# Side-chain replacements in a nanobody against quinol monooxygenase YgiN

How does a binder cover a surface where nonpolar side chains sit among charges and exposed backbone? Burying the former is usually favorable, while stripping water from the latter has a cost. That was the problem at this site, formed mostly by helices and loops, on the quinol monooxygenase YgiN from Fodinibius.

Target sequence: MKNSDLVIMTTAEAKPGKQKTVQQALRDVAKAARSQSGCIEYNVFRSAENPAVTVNFERWGSKEERDTFLASEDVKKFASAVSDGFVESPQPVSYEILEEA

Starting nanobody (VHH): QLQLQESGPGLVKPSETLSLTCTVSGGSVKGLFYFWGWIRQPPGKGLEWIGHIFNNVYTEYEPSLENRVTISVDTSKNQFSLKLSSVTAADTAVYYCARGWTADYYDHRGQGTLVTVSS

Co-folded model of the target and the binder:
């Protein structure tokens, strides 16, 4: 993992009755992301304590490559498929690799 | 609770640029999978879609306005903005900012702000 990589983690919580729809769409987005230029990793984890909660881990070669993916038809299909199925809109948070200099 | 509030000048001269800001509270413009849009209602007419931004990176505009419209986001202020250039009296309307799931469905909308284009 390079220090210049863009690392993003996004926590999401599905509304009651929306878990299957939301989490299937999250798996579909991850598959689409992995085929994109600049996507190094894209993993979706579900909380063992609360199965409505997931975390996406993303690693990209650049912000521009991630932005291109986020603008894609695949991501728009995801948004449409979930039909406001999140408790709150997922907030992406950037991270830095914690390594000694 | 998510709230949207429009702000900007209520009077704009013909040929100038209409500039409005939507301040978001109880939520974040950085949030994924939502459309942040602008709509307007001219006097005596129905609602007209102006455009939106999706995932802070992808803009779409009403084709008839495309050459005059810019929608942008300021994540540090949690705001998104509308600029409509070269305005005429036909651009007089109540302007609303909004959030939604798709390009044509908004689940939250501001109270609206009247913008009058007049000499």
């Amino acid at each position: 993992m390079k220090n210049s990589d863009l690392v993003i983690m996004t926590t999401a919580e599905a509304k009651p009755g929306k878990q299957k729809t939301v989490q299937q769409a999250l798996r579909d987005v991850a598959k689409a992301a992995r085929s994109q230029s600049g996507c190094i990793e894209y993993n979706v984890f579900r909380s063992a304590e609360n199965p409505a909660v997931t975390v996406n881990f993303e690693r990209w070669g650049s912000k521009e490559e991630r932005d291109t993916f986020l603008a894609s038809e695949d991501v728009k299909k995801f948004a449409s498929a979930v039909s406001d199925g999140f408790v709150e809109s997922p907030q992406p948070v950037s991270y830095e690799i914690l390594e000694e200099a | 609770q998510l709230q949207l509030q429009e702000s900007g000048p209520g009077l704009v001269k013909p040929s100038e640029t209409l500039s409005l800001t939507c301040t978001v509270s109880g939520g974040s413009v950085k949030g994924l999978f939502y459309f942040w849009g602008w709509i307007r209602q001219p006097p005596g007419k129905g609602l007209e879609w102006i455009g939106h931004i999706f995932n802070n990176v992808y803009t779409e505009y009403e084709p008839s306005l495309e050459n005059r419209v810019t929608i942008s986001v300021d994540t540090s202020k949690n705001q998104f903005s509308l600029k409509l250039s070269s305005v005429t009296a036909a651009d007089t309307a109540v302007y609303y900012c909004a959030r939604g799931w798709t390009a044509d469905y908004y689940d939250h909308r501001g109270q609206g702000t009247l913008v009058t284009v007049s000499s």

All structures and binding outcomes here were computed, and none was measured in the lab. Numbering runs sequentially along each chain and follows no antibody scheme. Every replacement was made in the nanobody, on the running best, which at first was the starting design.

## K30N

K30N in CDR1 was predicted to be neutral. The binder's Lys30 had only grazed target Gln91 and Pro92, and asparagine did the same. Neither the length nor the charge of lysine seemed to matter much at this peripheral spot, and the starting design stayed the running best.

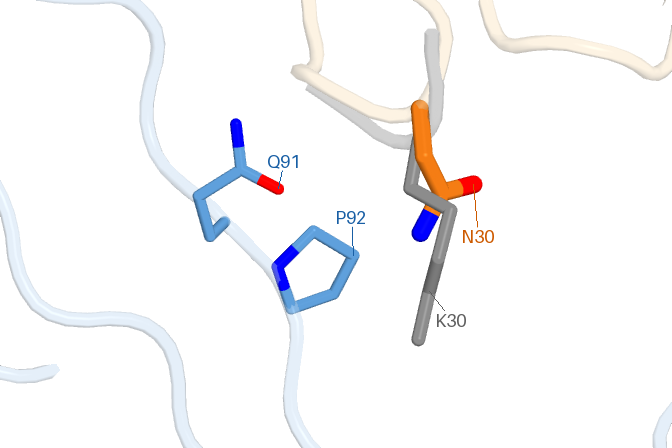
K30N beside target Gln91 and Pro92, with the old side chain in gray, the new one in orange and target residues in blue. Here and below, any dashes link polar atoms that lie close in one sampled model; a bond that most other predictions lack is treated as absent in the text.

## F54P/Y58F

Predicted affinity was far lower with the CDR2 pair F54P/Y58F, which was dropped. The binder's Phe54 had rested on target Val75, Lys76 and Ala79, and its Tyr58 on target Ala71 and Lys76. The variant could not be placed reliably. Proline removes an aromatic face and restricts the backbone, making it the likelier culprit, but this design did not separate the replacements.

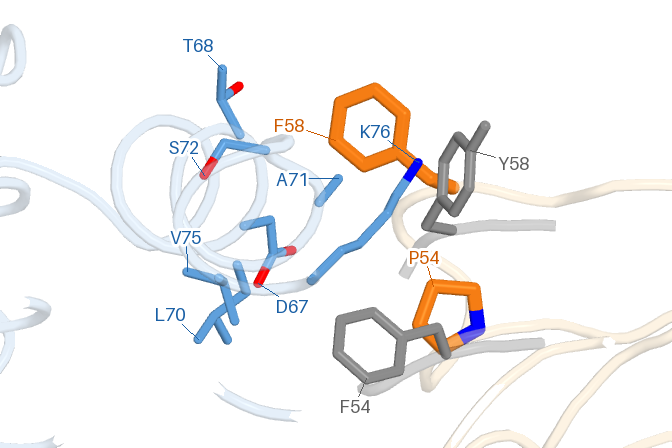
F54P/Y58F laid onto the earlier design's pose, with target residues including Ala71, Val75 and Lys76.

## F54N/V57I

F54N/V57I underperformed badly in silico and was set aside. It exchanged the binder's Phe54 ring for a small amide and enlarged its Val57, which had lain against target Asp67 and Leu70. No dependable binding mode emerged, so lost packing at one position and crowding at the other both remained possible.

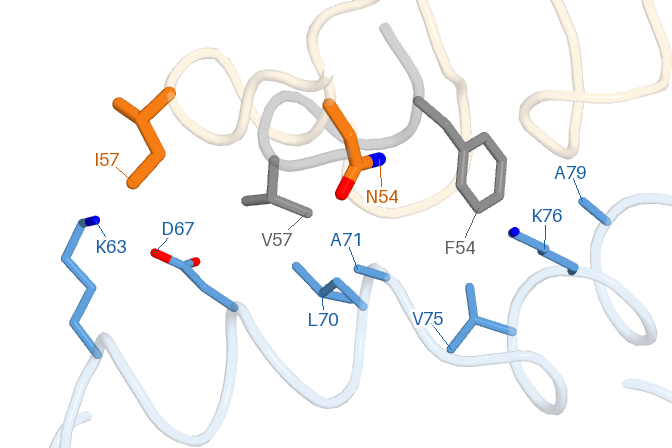
F54N/V57I near target Asp67, Leu70, Val75, Lys76 and Ala79.

## F54D

On its own, F54D sharply reduced predicted binding, so the binder kept Phe54. An aspartate might in principle pair with target Lys76, but there was no trustworthy pose to support that. The ring had also covered target Val75 and Ala79, and a short, strongly hydrated carboxylate was probably a poor substitute over such nonpolar side chains.

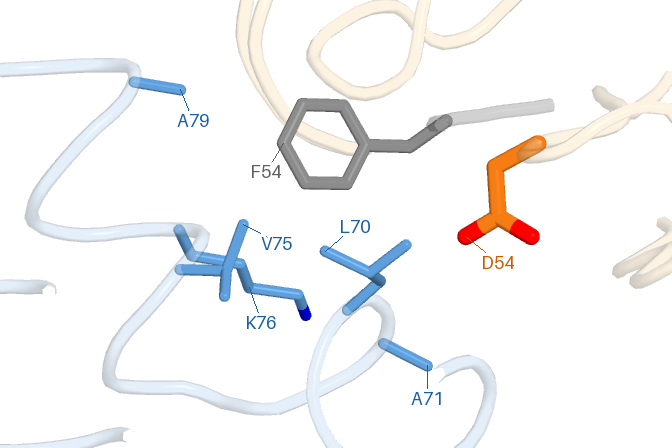
F54D with target Leu70, Ala71, Val75, Lys76 and Ala79.

## L32A/W101Y

L32A/W101Y was expected to hurt and was not carried forward. In CDR1, Leu32 had made a backbone-to-backbone hydrogen bond with target Pro90 and leaned on target Pro92. In CDR3, Trp101 had covered target Ser83 and Asp84. Both replacements shrank a contacting side chain, but the variant's placement was uncertain and either could have been responsible.

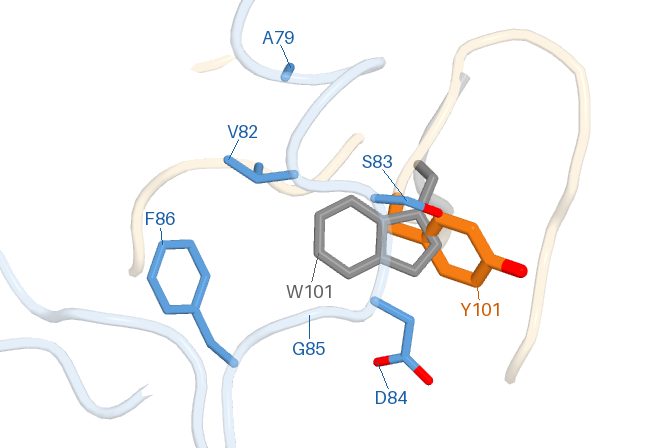
W101Y alongside target Ser83, Asp84, Phe86 and their neighbors.

## L32S

The single replacement L32S was predicted to be strongly deleterious, and the binder retained Leu32. The variant had no convincing pose. Serine has the backbone groups needed for the hydrogen bond to target Pro90, so the loss pointed to the leucine side chain. Its packing against target Pro92 may have helped hold that bond in position.

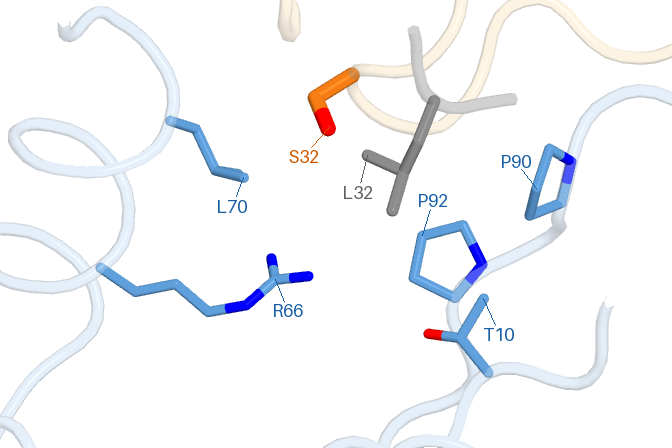
L32S superimposed on the earlier design's pose, with target Thr10, Arg66, Leu70, Pro90 and Pro92.

## Y34L

With Y34L in CDR1, predicted binding was improved, and this design became the running best. The binder's Tyr34 had hydrogen-bonded to target Asp84 and touched target Ser89. Leucine gave up the bond but kept the Ser89 contact, and the binder's Trp101 now reached that serine too. The smaller residue may have let CDR3 settle more closely, while an exposed hydrogen bond, competing with water, may have been worth little.

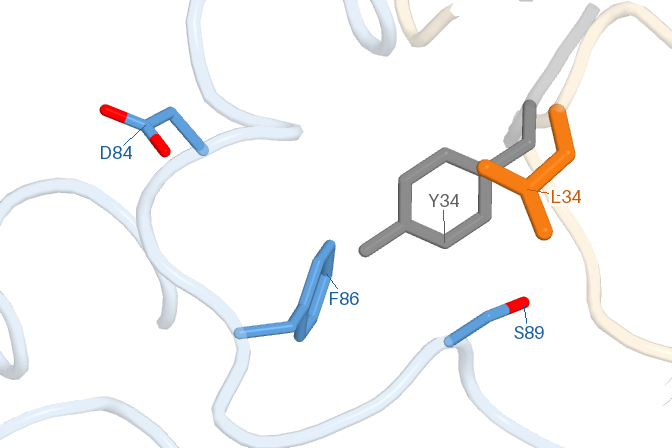
Y34L next to target Asp84, Phe86 and Ser89.

## F54Y

F54Y lowered predicted affinity and was not kept. The new tyrosine contacted target Ala71 and Lys76, whereas phenylalanine had covered target Val75, Lys76 and Ala79. Accommodating the hydroxyl apparently moved the ring off the nonpolar patch, which suggested that being aromatic was not enough here.

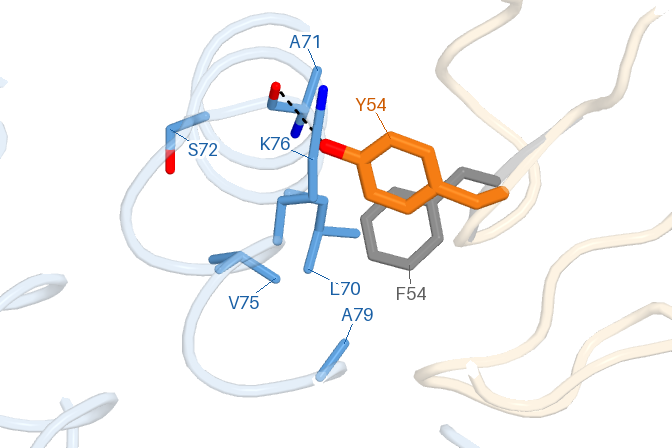
F54Y among target residues including Ala71, Val75, Lys76 and Ala79.

## S28Y

Predicted binding was essentially unchanged by S28Y in CDR1. The binder's Ser28 had hydrogen-bonded to target Gln91, and tyrosine lay against that residue instead. New hydrogen bonds also appeared, from binder Lys30 to the backbone of target Pro92 and from binder Trp101 to target Asp84. These rearrangements brought no clear net gain, so the running best kept its serine.

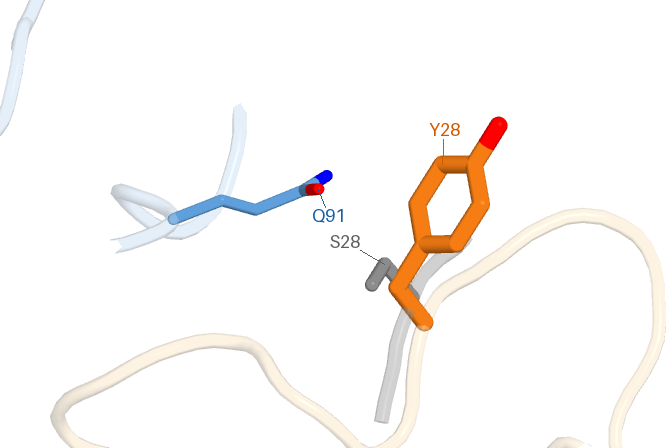
S28Y beside target Gln91.

## Y58A

The CDR2 replacement Y58A outperformed the running best in silico and took its place. The binder's Tyr58 had contacted target Ala71 and Lys76, while alanine retained only Ala71. The contacts alone did not explain the gain. One possibility was that the bulky ring had cost more to accommodate than its contact with the flexible lysine returned.

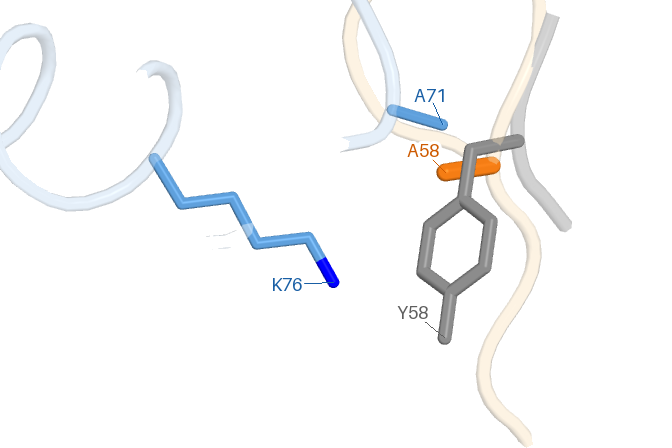
Y58A with target Ala71 and Lys76.

## F54Q

F54Q was predicted to be deleterious and was discarded. Glutamine merely brushed target Ala79, giving up the ring's packing on that helix. Elsewhere, binder Phe33 lost contact with target Val75, although binder Leu32 gained a backbone hydrogen bond to target Ser89. A flexible polar side chain seemed unable to cover the patch, and the disturbance extended into CDR1.

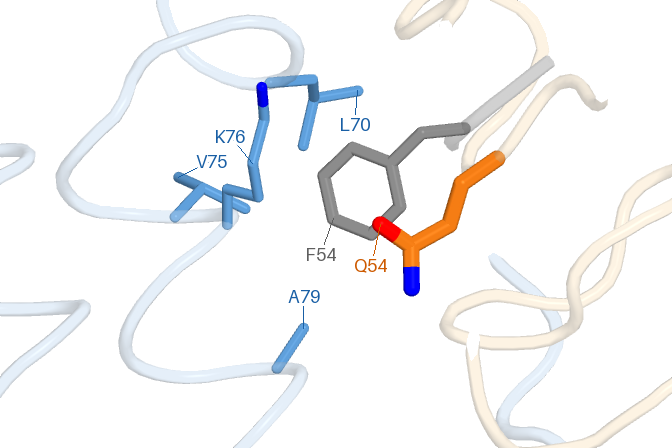
F54Q near target Leu70, Val75, Lys76 and Ala79.

## F33Y/F35Y

Predicted affinity was higher with F33Y/F35Y, and both CDR1 replacements joined the running best. The binder's Tyr33 kept the phenylalanine's contacts with target Val75, Ala79, Phe86 and Pro90. It also regained target Phe78, a contact present at the start but since lost. The binder's Phe35 had had no steady partner, and Tyr35 only skimmed target Lys76. Fuller packing at position 33 was a plausible cause, though neither replacement was tested alone.

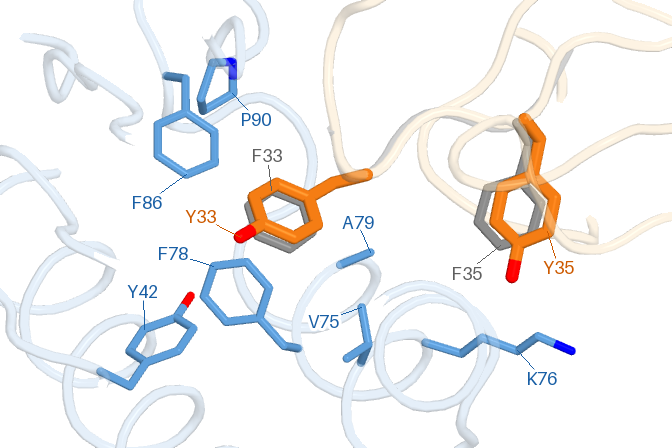
F33Y/F35Y with target residues including Val75, Lys76, Phe78, Phe86 and Pro90.

## L34H/F54V

L34H/F54V greatly reduced predicted binding, leaving the running best in place. The binder's His34 still met target Ser89, as leucine had, but its Val54 made no lasting contact with the target. Valine was probably too short to reach the helix, in keeping with the other losses at this position. A cost from the more polar histidine could not be excluded.

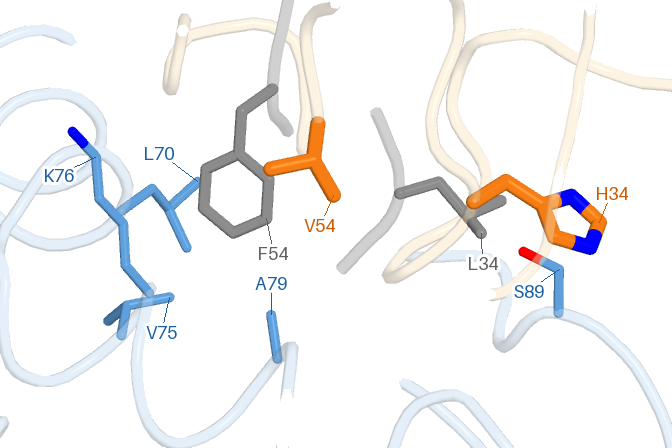
L34H/F54V with target Leu70, Val75, Lys76, Ala79 and Ser89.

## V57G/W101I

V57G/W101I was expected to hurt severely and went no further. In the running best, Val57 lay against target Asp67, Leu70 and Ala71, while the binder's Trp101 spanned target Ser83, Asp84, Phe86 and Ser89. Glycine removes a side chain and loosens the backbone, and isoleucine lacks the broad face of an indole. With no reliable pose and no single replacements to compare, the loss could not be apportioned.

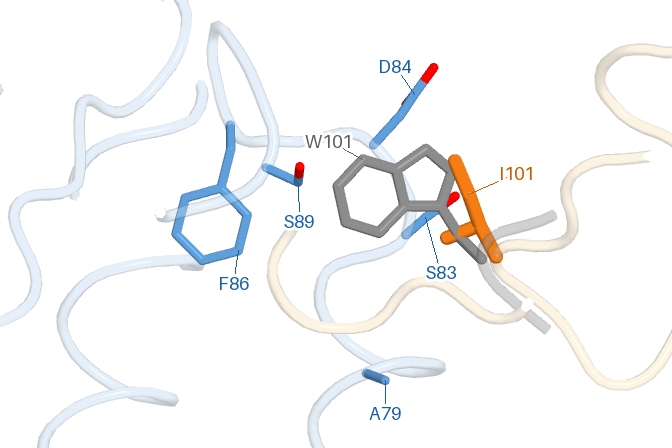
W101I laid onto the earlier design's pose, with target Ala79, Ser83, Asp84, Phe86 and Ser89.

## Y33W

Y33W was predicted to be neutral, so the binder kept Tyr33. Tryptophan held on to target Phe78, Ala79, Phe86 and Pro90 and reached target Leu26, Val29 and Val82, but left Val75. Binder Thr102 gained contact with target Ser83, while binder Asn55 stopped packing against target Leu70. The pocket evidently had room for a larger ring, though the losses may have offset the added burial.

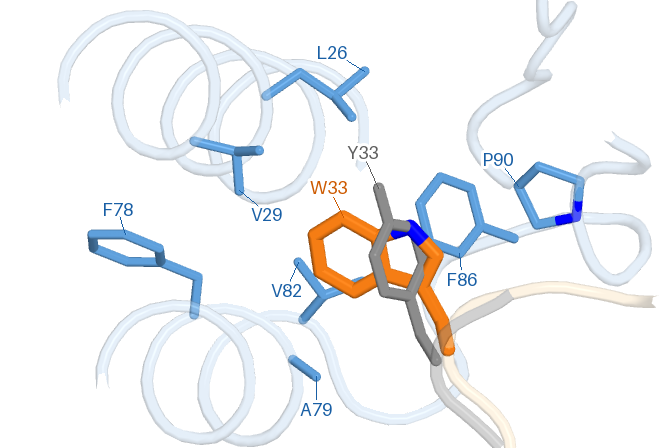
Y33W among target Leu26, Val29, Phe78, Ala79, Val82, Phe86 and Pro90.

## G31L

Predicted affinity was much lower with G31L in CDR1, which was not adopted. The binder's Gly31 had sat lightly against target Ser89, Pro90 and Gln91. Leucine pressed on Ser89 and Gln91, and the hydrogen bond from binder Ser28 to target Gln91 disappeared. Since S28Y had given up that bond without a net penalty, crowding or a backbone shape that needed glycine seemed the likelier explanation.

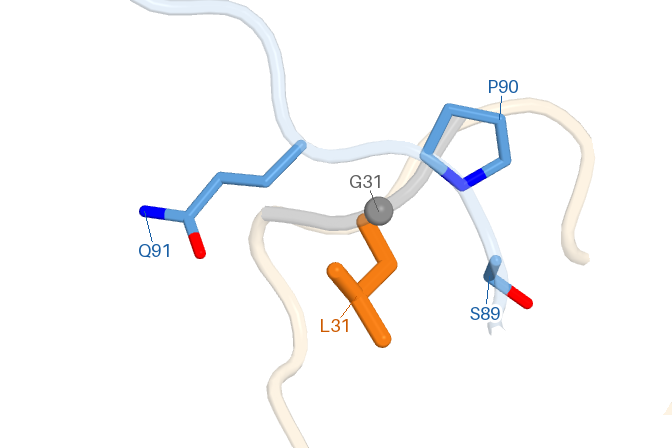
G31L beside target Ser89, Pro90 and Gln91.

## F33Y/Y34L/F35Y/Y58A and what the target wanted

The overall best design carried F33Y/Y34L/F35Y/Y58A. It far outperformed the start in silico, and its interface was modelled with confidence.

Its sequence: QLQLQESGPGLVKPSETLSLTCTVSGGSVKGLYLYWGWIRQPPGKGLEWIGHIFNNVATEYEPSLENRVTISVDTSKNQFSLKLSSVTAADTAVYYCARGWTADYYDHRGQGTLVTVSS

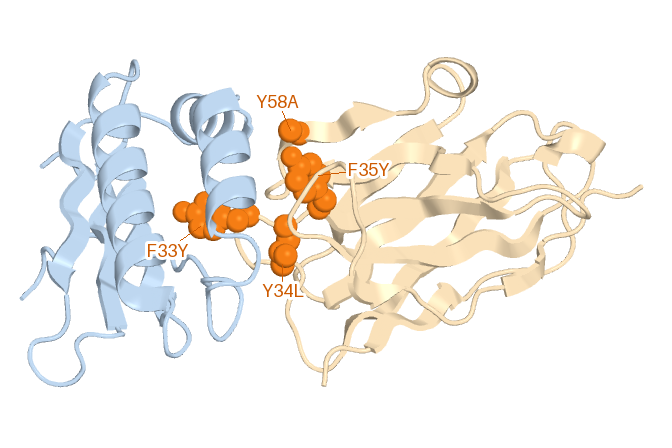
The whole final complex, with the target in pale blue, the binder in pale orange and the side chains that differ from the start as orange spheres.

The predictions favored aromatic cover for the target's nonpolar surface. Binder position 54 was best as phenylalanine, lying over target Val75, Lys76 and Ala79. Every design that altered it underperformed, including the single replacements with aspartate, glutamine and even tyrosine. Binder position 33, in the pocket around target Phe78, Phe86 and Pro90, was more permissive, with tyrosine and tryptophan faring about equally alongside binder Tyr35.

Along the target loop from Ser89 to Pro92, the predictions favored glycine at binder position 31, leucine at 32 with its backbone bonded to target Pro90, and leucine over tyrosine at 34. Facing target Ala71, a small alanine was preferred to tyrosine at binder position 58. The binder's Val57 and Trp101 supplied broad packing and looked worth keeping, although they were only ever replaced in pairs of changes. Its positions 28 and 30 tolerated the replacements tried.

The things to avoid, by these predictions, were polar or short side chains at binder position 54, a small polar one at 32 and bulk at 31. Added contacts were a poor guide on their own, as the favored binder combined close nonpolar packing at its anchors with smaller side chains beside them.